Client: My target is an HTH LytTR-type domain-containing protein from Salinivirgaceae: MAKDNKLGSLKMRCEYNQISVPFETIMYIESNKEYVTVHTPREKIVCNTPLRLLLYELPQNLFIQTHRNYVVAISQIEALEPSRITLINKEKVPLSKSFRKPLIDTLMEMGVIDRGF

The starting design is an 85-residue minibinder: QLSLASRSLVNYAIIAAMMAMAGKSAEEIRKEARRRGLLSKDFKKHAKKFDKMSDEKFEALIEKAKTTTAEEQDELLKFLEELLQ

How does it sit?

Consultant: Every structure and binding outcome here is a computed prediction, not a measurement. In binder helix 1, R7, S8 and N11 hydrogen-bond to the backbone of target E109, G111 and M110, respectively, while M18 and M21 rest against target L7 and E24. Binder R36, S40, K41 and K66 add hydrogen bonds to target S75, G111, D114 and K6. This design is the current lead.

Client: Up, down or flat: how does K to R at position 49 affect binding?

Consultant: Flat, as predicted here. Neither positive side chain makes steady target contact from this spot in helix 3. The current lead stays.

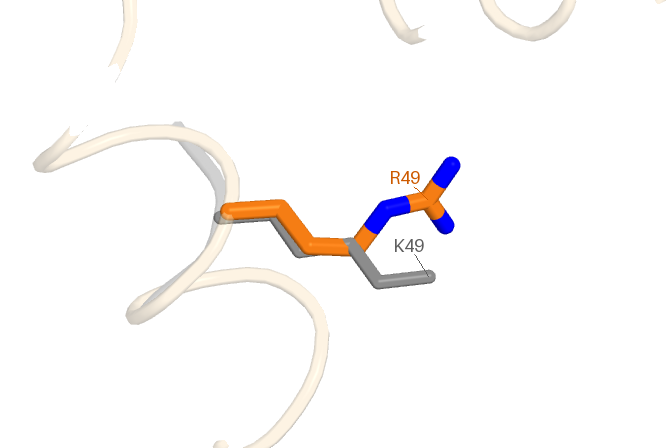
K to R at position 49, old side chain gray and new orange; target residues, otherwise blue, are too distant to appear. In every panel, a dashed line is a polar contact in that particular model; some don't hold up in repeat predictions, and the text doesn't count them.

Client: Do L to T at position 4 and F to L at 43 weaken the interaction?

Consultant: Yes, predicted binding weakens greatly. Binder L4 in helix 1 lies against target E109, and F43 in helix 3 against target V112. Both substitutions remove hydrophobic surface, which may matter, but the variant cannot be placed reliably.

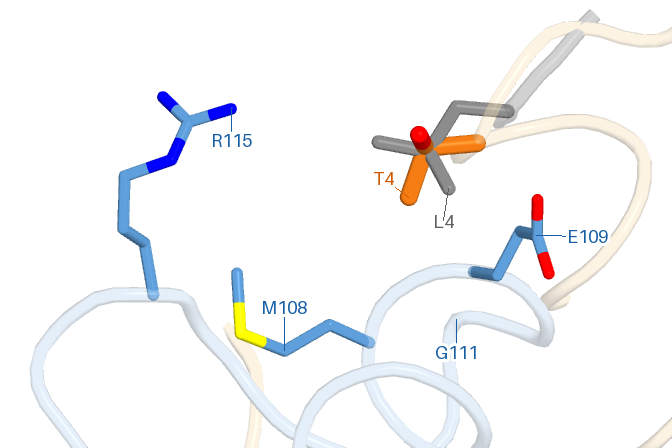
L to T at position 4, with target M108, E109 and G111.

Client: Are R to M at position 7 and K to Y at 41 an improvement?

Consultant: No, a large predicted regression, with no dependable arrangement. Helices 1 and 3 each lose a positive charge, beside acidic target E109 and D114, possibly removing useful attraction.

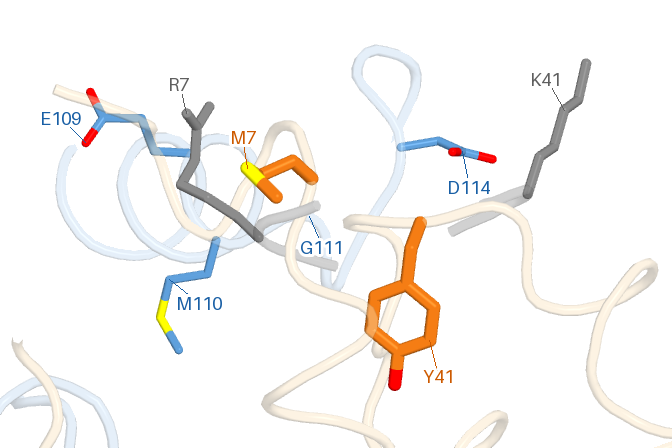
R to M at position 7 and K to Y at 41, overlaid on the earlier pose near target E109 and D114.

Client: Which way does affinity move with L to M at position 4 and M to K at 21?

Consultant: Sharply downward in the prediction. In helix 1, binder M21 nestles against target N5, L7 and E24. A charge may suit that leucine poorly, though the new contacts are uncertain and either substitution could be responsible.

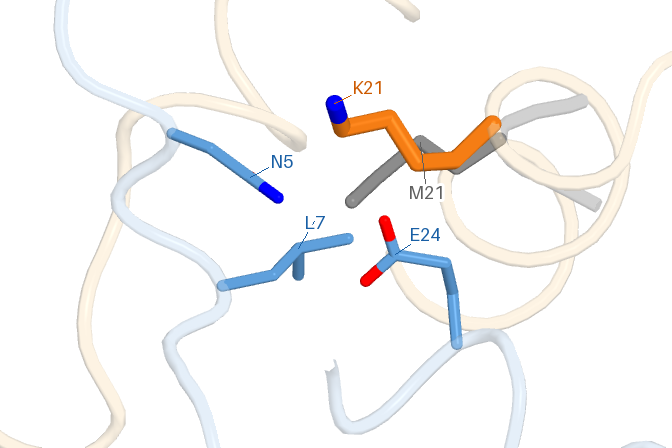
M to K at position 21, with target N5, L7 and E24.

Client: Up, down or flat for R to Q at position 7?

Consultant: Predicted binding goes far down, and no clear pose emerges. This isolates binder R7: shorter, neutral glutamine probably cannot reproduce its hydrogen bond to the backbone of target E109.

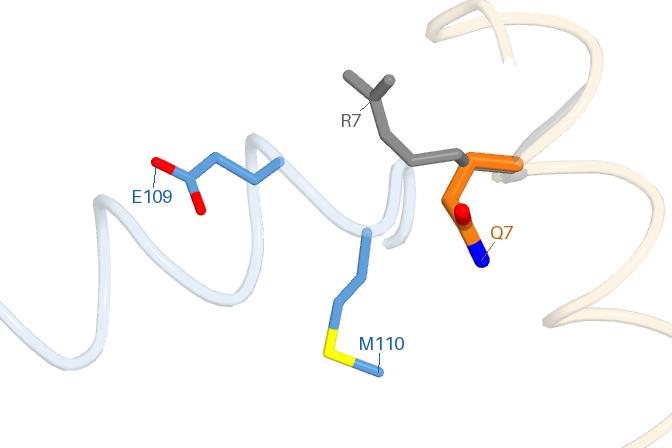
R to Q at position 7, with target E109 and M110.

Client: Does combining R to H at position 7, S to T at 8, A to V at 17 and F to Y at 43 weaken binding?

Consultant: Yes, severe weakening is predicted, with placement unresolved. Losing binder R7 might suffice, but extra bulk could also crowd binder S8's hydrogen bond to target G111, or the approaches to target L7 and V112.

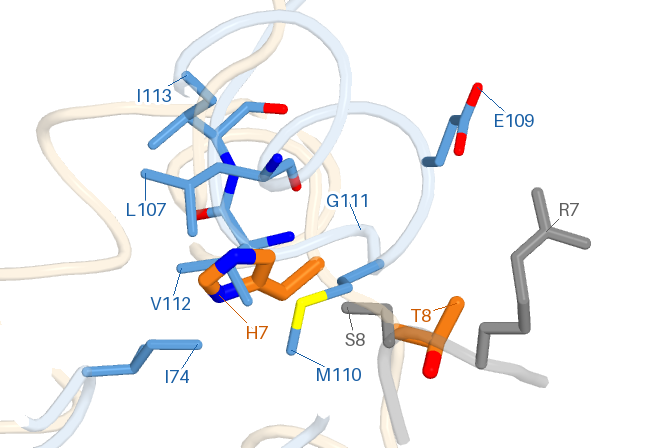
R to H at position 7 and S to T at 8, overlaid on the earlier pose near target E109, M110 and G111.

Client: Do R to M at position 7, M to V at 18, R to I at 35 and T to L at 67 improve binding?

Consultant: No, modelled binding is far worse. Besides R7, the binder gives up M18, which touches target L7 and L62, and R35 in helix 2, beside target E78. Without a trustworthy pose, their effects remain entangled.

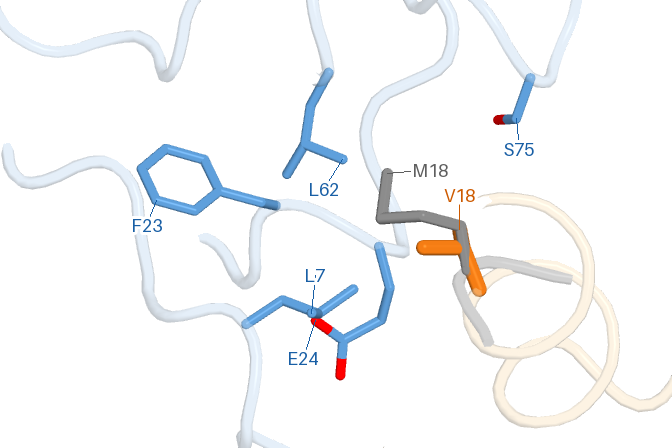
M to V at position 18, with target L7, E24, L62 and S75.

Client: Where does affinity go with Q to E at position 73 and D to E at 74?

Consultant: Downward, by the prediction. In helix 5, binder Q73 only grazes target N61 and D74 has no steady partner. The variant's placement is uncertain, and contacts don't explain the loss. The starting design remains the current lead.

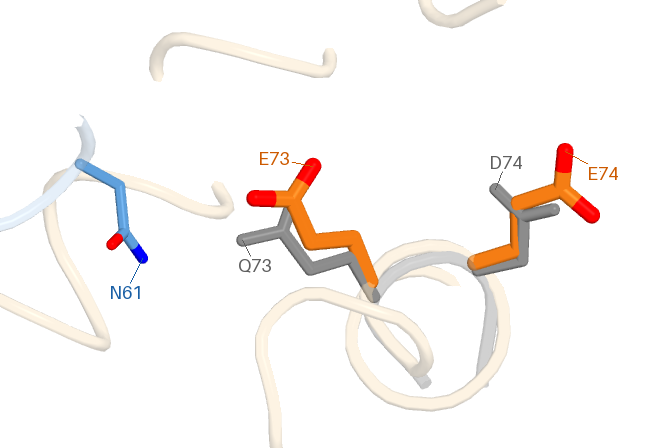
Q to E at position 73 and D to E at 74, with target N61.

Client: Up, down or flat for M to I at position 18 with L to F at 38?

Consultant: Far up in predicted binding, making this the current lead. In helix 2, binder L38 merely brushes target F117, whereas F38 lies against target I77 through L80, I113 and F117. Binder I18 keeps target E24, L62 and S75 but loses L7. An aromatic ring covering that largely hydrophobic patch plausibly helps, though neither substitution appears alone.

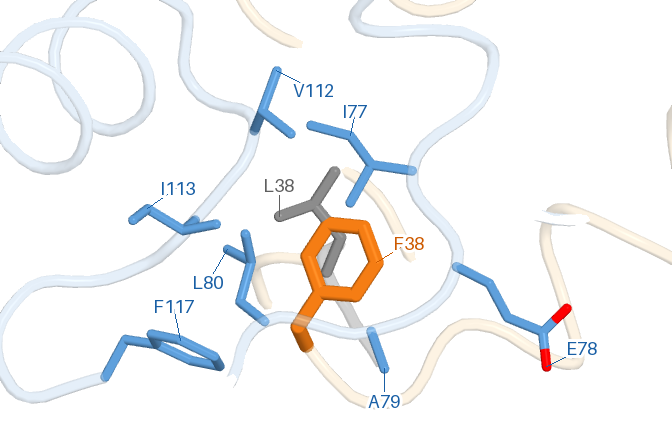
L to F at position 38, with target I77 through L80, I113 and F117.

Client: Do N to K at position 11, M to L at 21, A to D at 22 and D to N at 51 weaken the interaction?

Consultant: Yes, it is expected to be much weaker, with no reliable fit. Lysine may forfeit binder N11's hydrogen bond to target M110, and binder D22 may repel target E24.

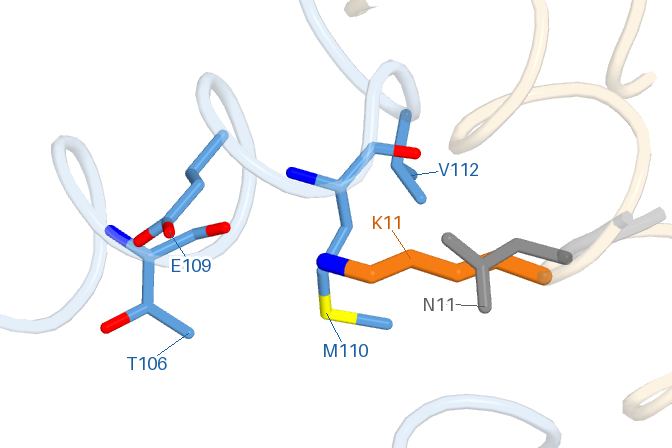
N to K at position 11, overlaid on the earlier pose near target E109, M110 and V112.

Client: Is L to M at position 61 an improvement?

Consultant: Yes, a predicted improvement, and it becomes the current lead. Neither side chain steadily touches the target from helix 4, and binder R7 loses some packing against target E109. Contacts don't explain the gain; the binder's own helices may settle differently.

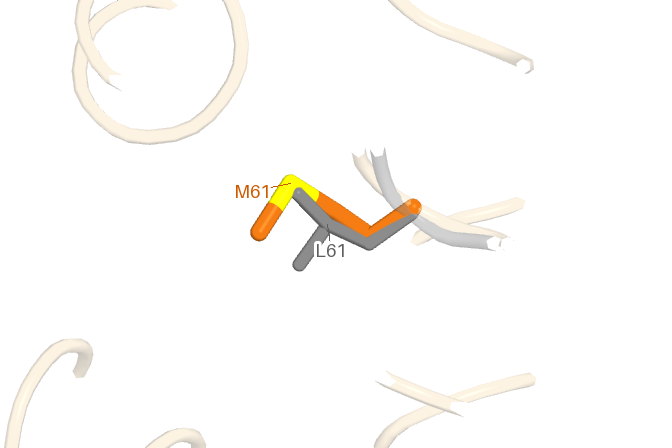
L to M at position 61, with no target residue close enough to show.

Client: Which direction does affinity move with D to E at position 42?

Consultant: Computed affinity moves downward. Neither residue holds the target from this helix 3 position, but binder R35 loses its salt bridge to target E78, along with a like-charge approach to target K90. The effect may be indirect.

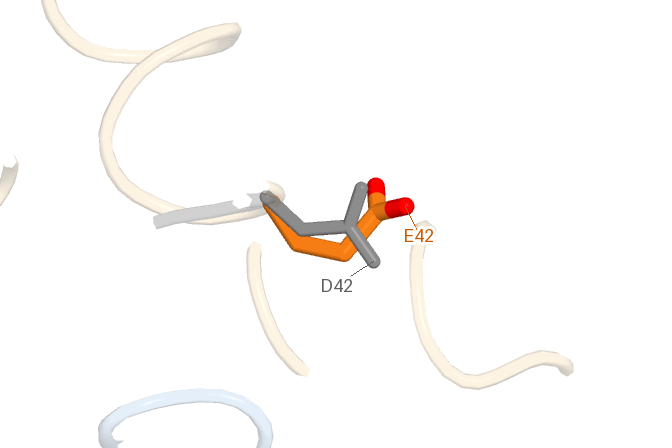
D to E at position 42, with no target residue close enough to show.

Client: Up, down or flat for I to K at position 18, A to F at 22, G to K at 37 and L to K at 39?

Consultant: Far down, the prediction says. Binder F22 gains contacts including target M27 and P41, yet K18 loses target L62, binder M21 leaves target N5 and L7, and binder R36 loses its hydrogen bond to target S75. The new contacts apparently cannot compensate.

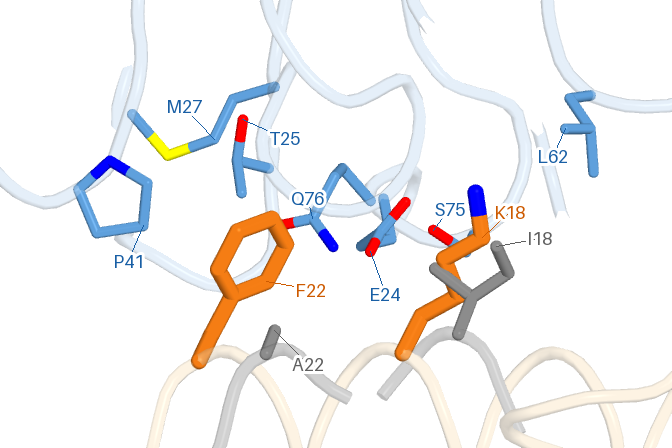
I to K at position 18 and A to F at 22, with target E24, M27, P41, L62 and S75.

Client: Does F to L at position 50 weaken the interaction?

Consultant: Yes, a large loss is predicted. Neither residue steadily contacts the target from helix 3, but binder F38 comes away from target I77, E78 and A79. Binder F50 may brace the binding surface from behind.

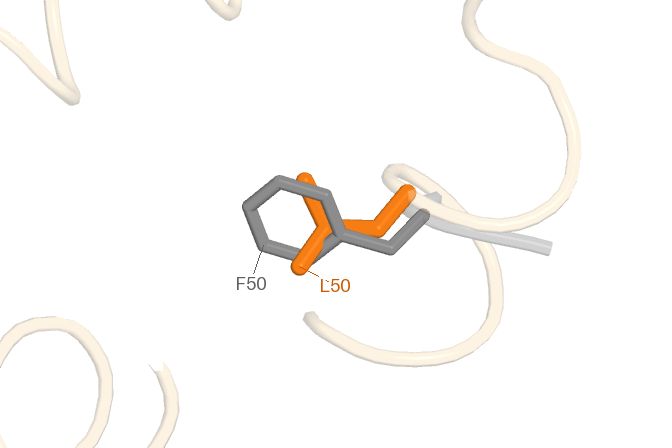
F to L at position 50, with no target residue close enough to show.

Client: Are I to Q at position 15, M to N at 21, K to F at 66 and T to D at 67 an improvement?

Consultant: No, a steep predicted regression with an unsettled pose. Polar replacements in helix 1 may undo packing against target S75 and L7, while the helix 4 substitutions could disturb the backbone pairing with target K6.

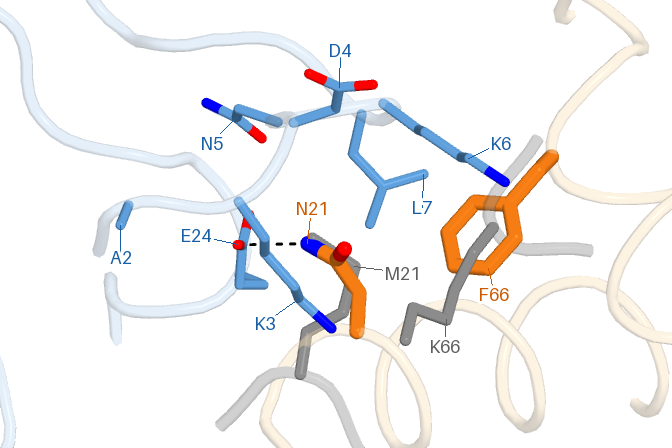
M to N at position 21 and K to F at 66, with target N5, K6, L7 and E24.

Client: Which way does affinity move with Y to L at position 12, M to Y at 19, L to F at 39 and D to E at 42?

Consultant: Upward in the prediction, so all four join the current lead. In helix 1, binder Y19 hydrogen-bonds to the backbone of target S75, which methionine only skims. In helix 2, binder F39 trades leucine's faint touch on target V112 for packing against target F117 and a backbone hydrogen bond with target D114. Binder L12 has no steady contact and E42 grazes target G111, while binder I18 loses target L62 and R35 its salt bridge. The aromatics may drive the gain, especially as E42 alone fares worse, but neither is isolated.

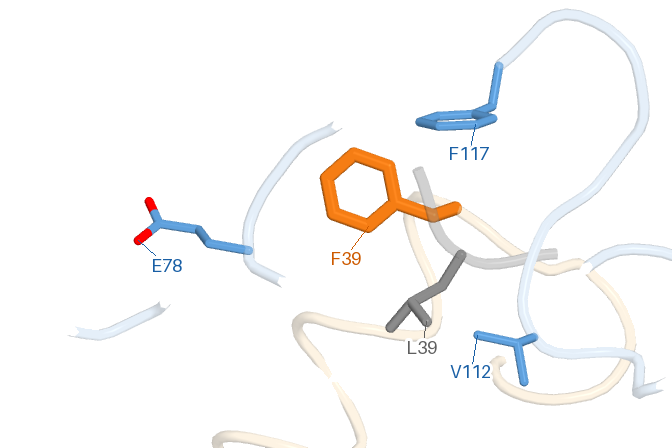
L to F at position 39, with target E78, V112 and F117.

Client: Which design is best overall?

Consultant: That one, with a confidently modelled interface and far better predicted binding than the start: QLSLASRSLVNLAIIAAIYAMAGKSAEEIRKEARRRGFFSKEFKKHAKKFDKMSDEKFEAMIEKAKTTTAEEQDELLKFLEELLQ

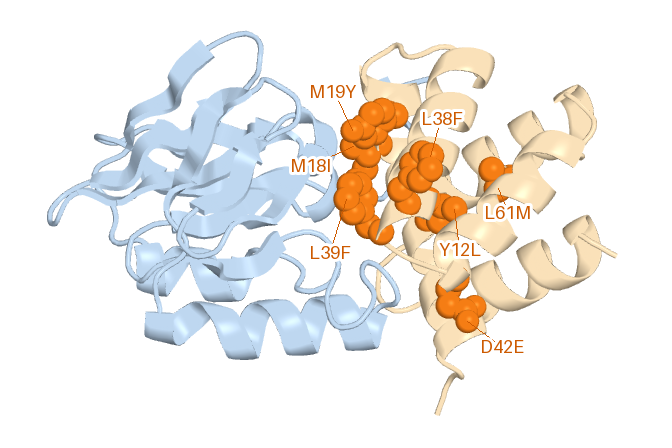
The final complex, target pale blue and binder pale orange, with side chains differing from the start as orange spheres.

Client: What does this target want from a binder?

Consultant: The predictions favor hydrogen bonds to its exposed backbone: binder R7, S8, N11 and S40 along target E109 to G111, and binder Y19 and R36 at target S75. The binder's own backbone at 39, 41 and 66 adds bonds to target D114 and K6.

Around these, they favor hydrophobic binder residues at 15, 18 and 21, and phenylalanine at 39 and 43 against target F117 and V112. Binder F38 arrives with a large gain, though it is not among the final design's main contacts. Away from the interface, binder F50 and M61 are preferred to leucine.

They argue against replacing binder R7 and, less certainly because those substitutions come in groups, against charged or polar residues at 15, 18 and 21.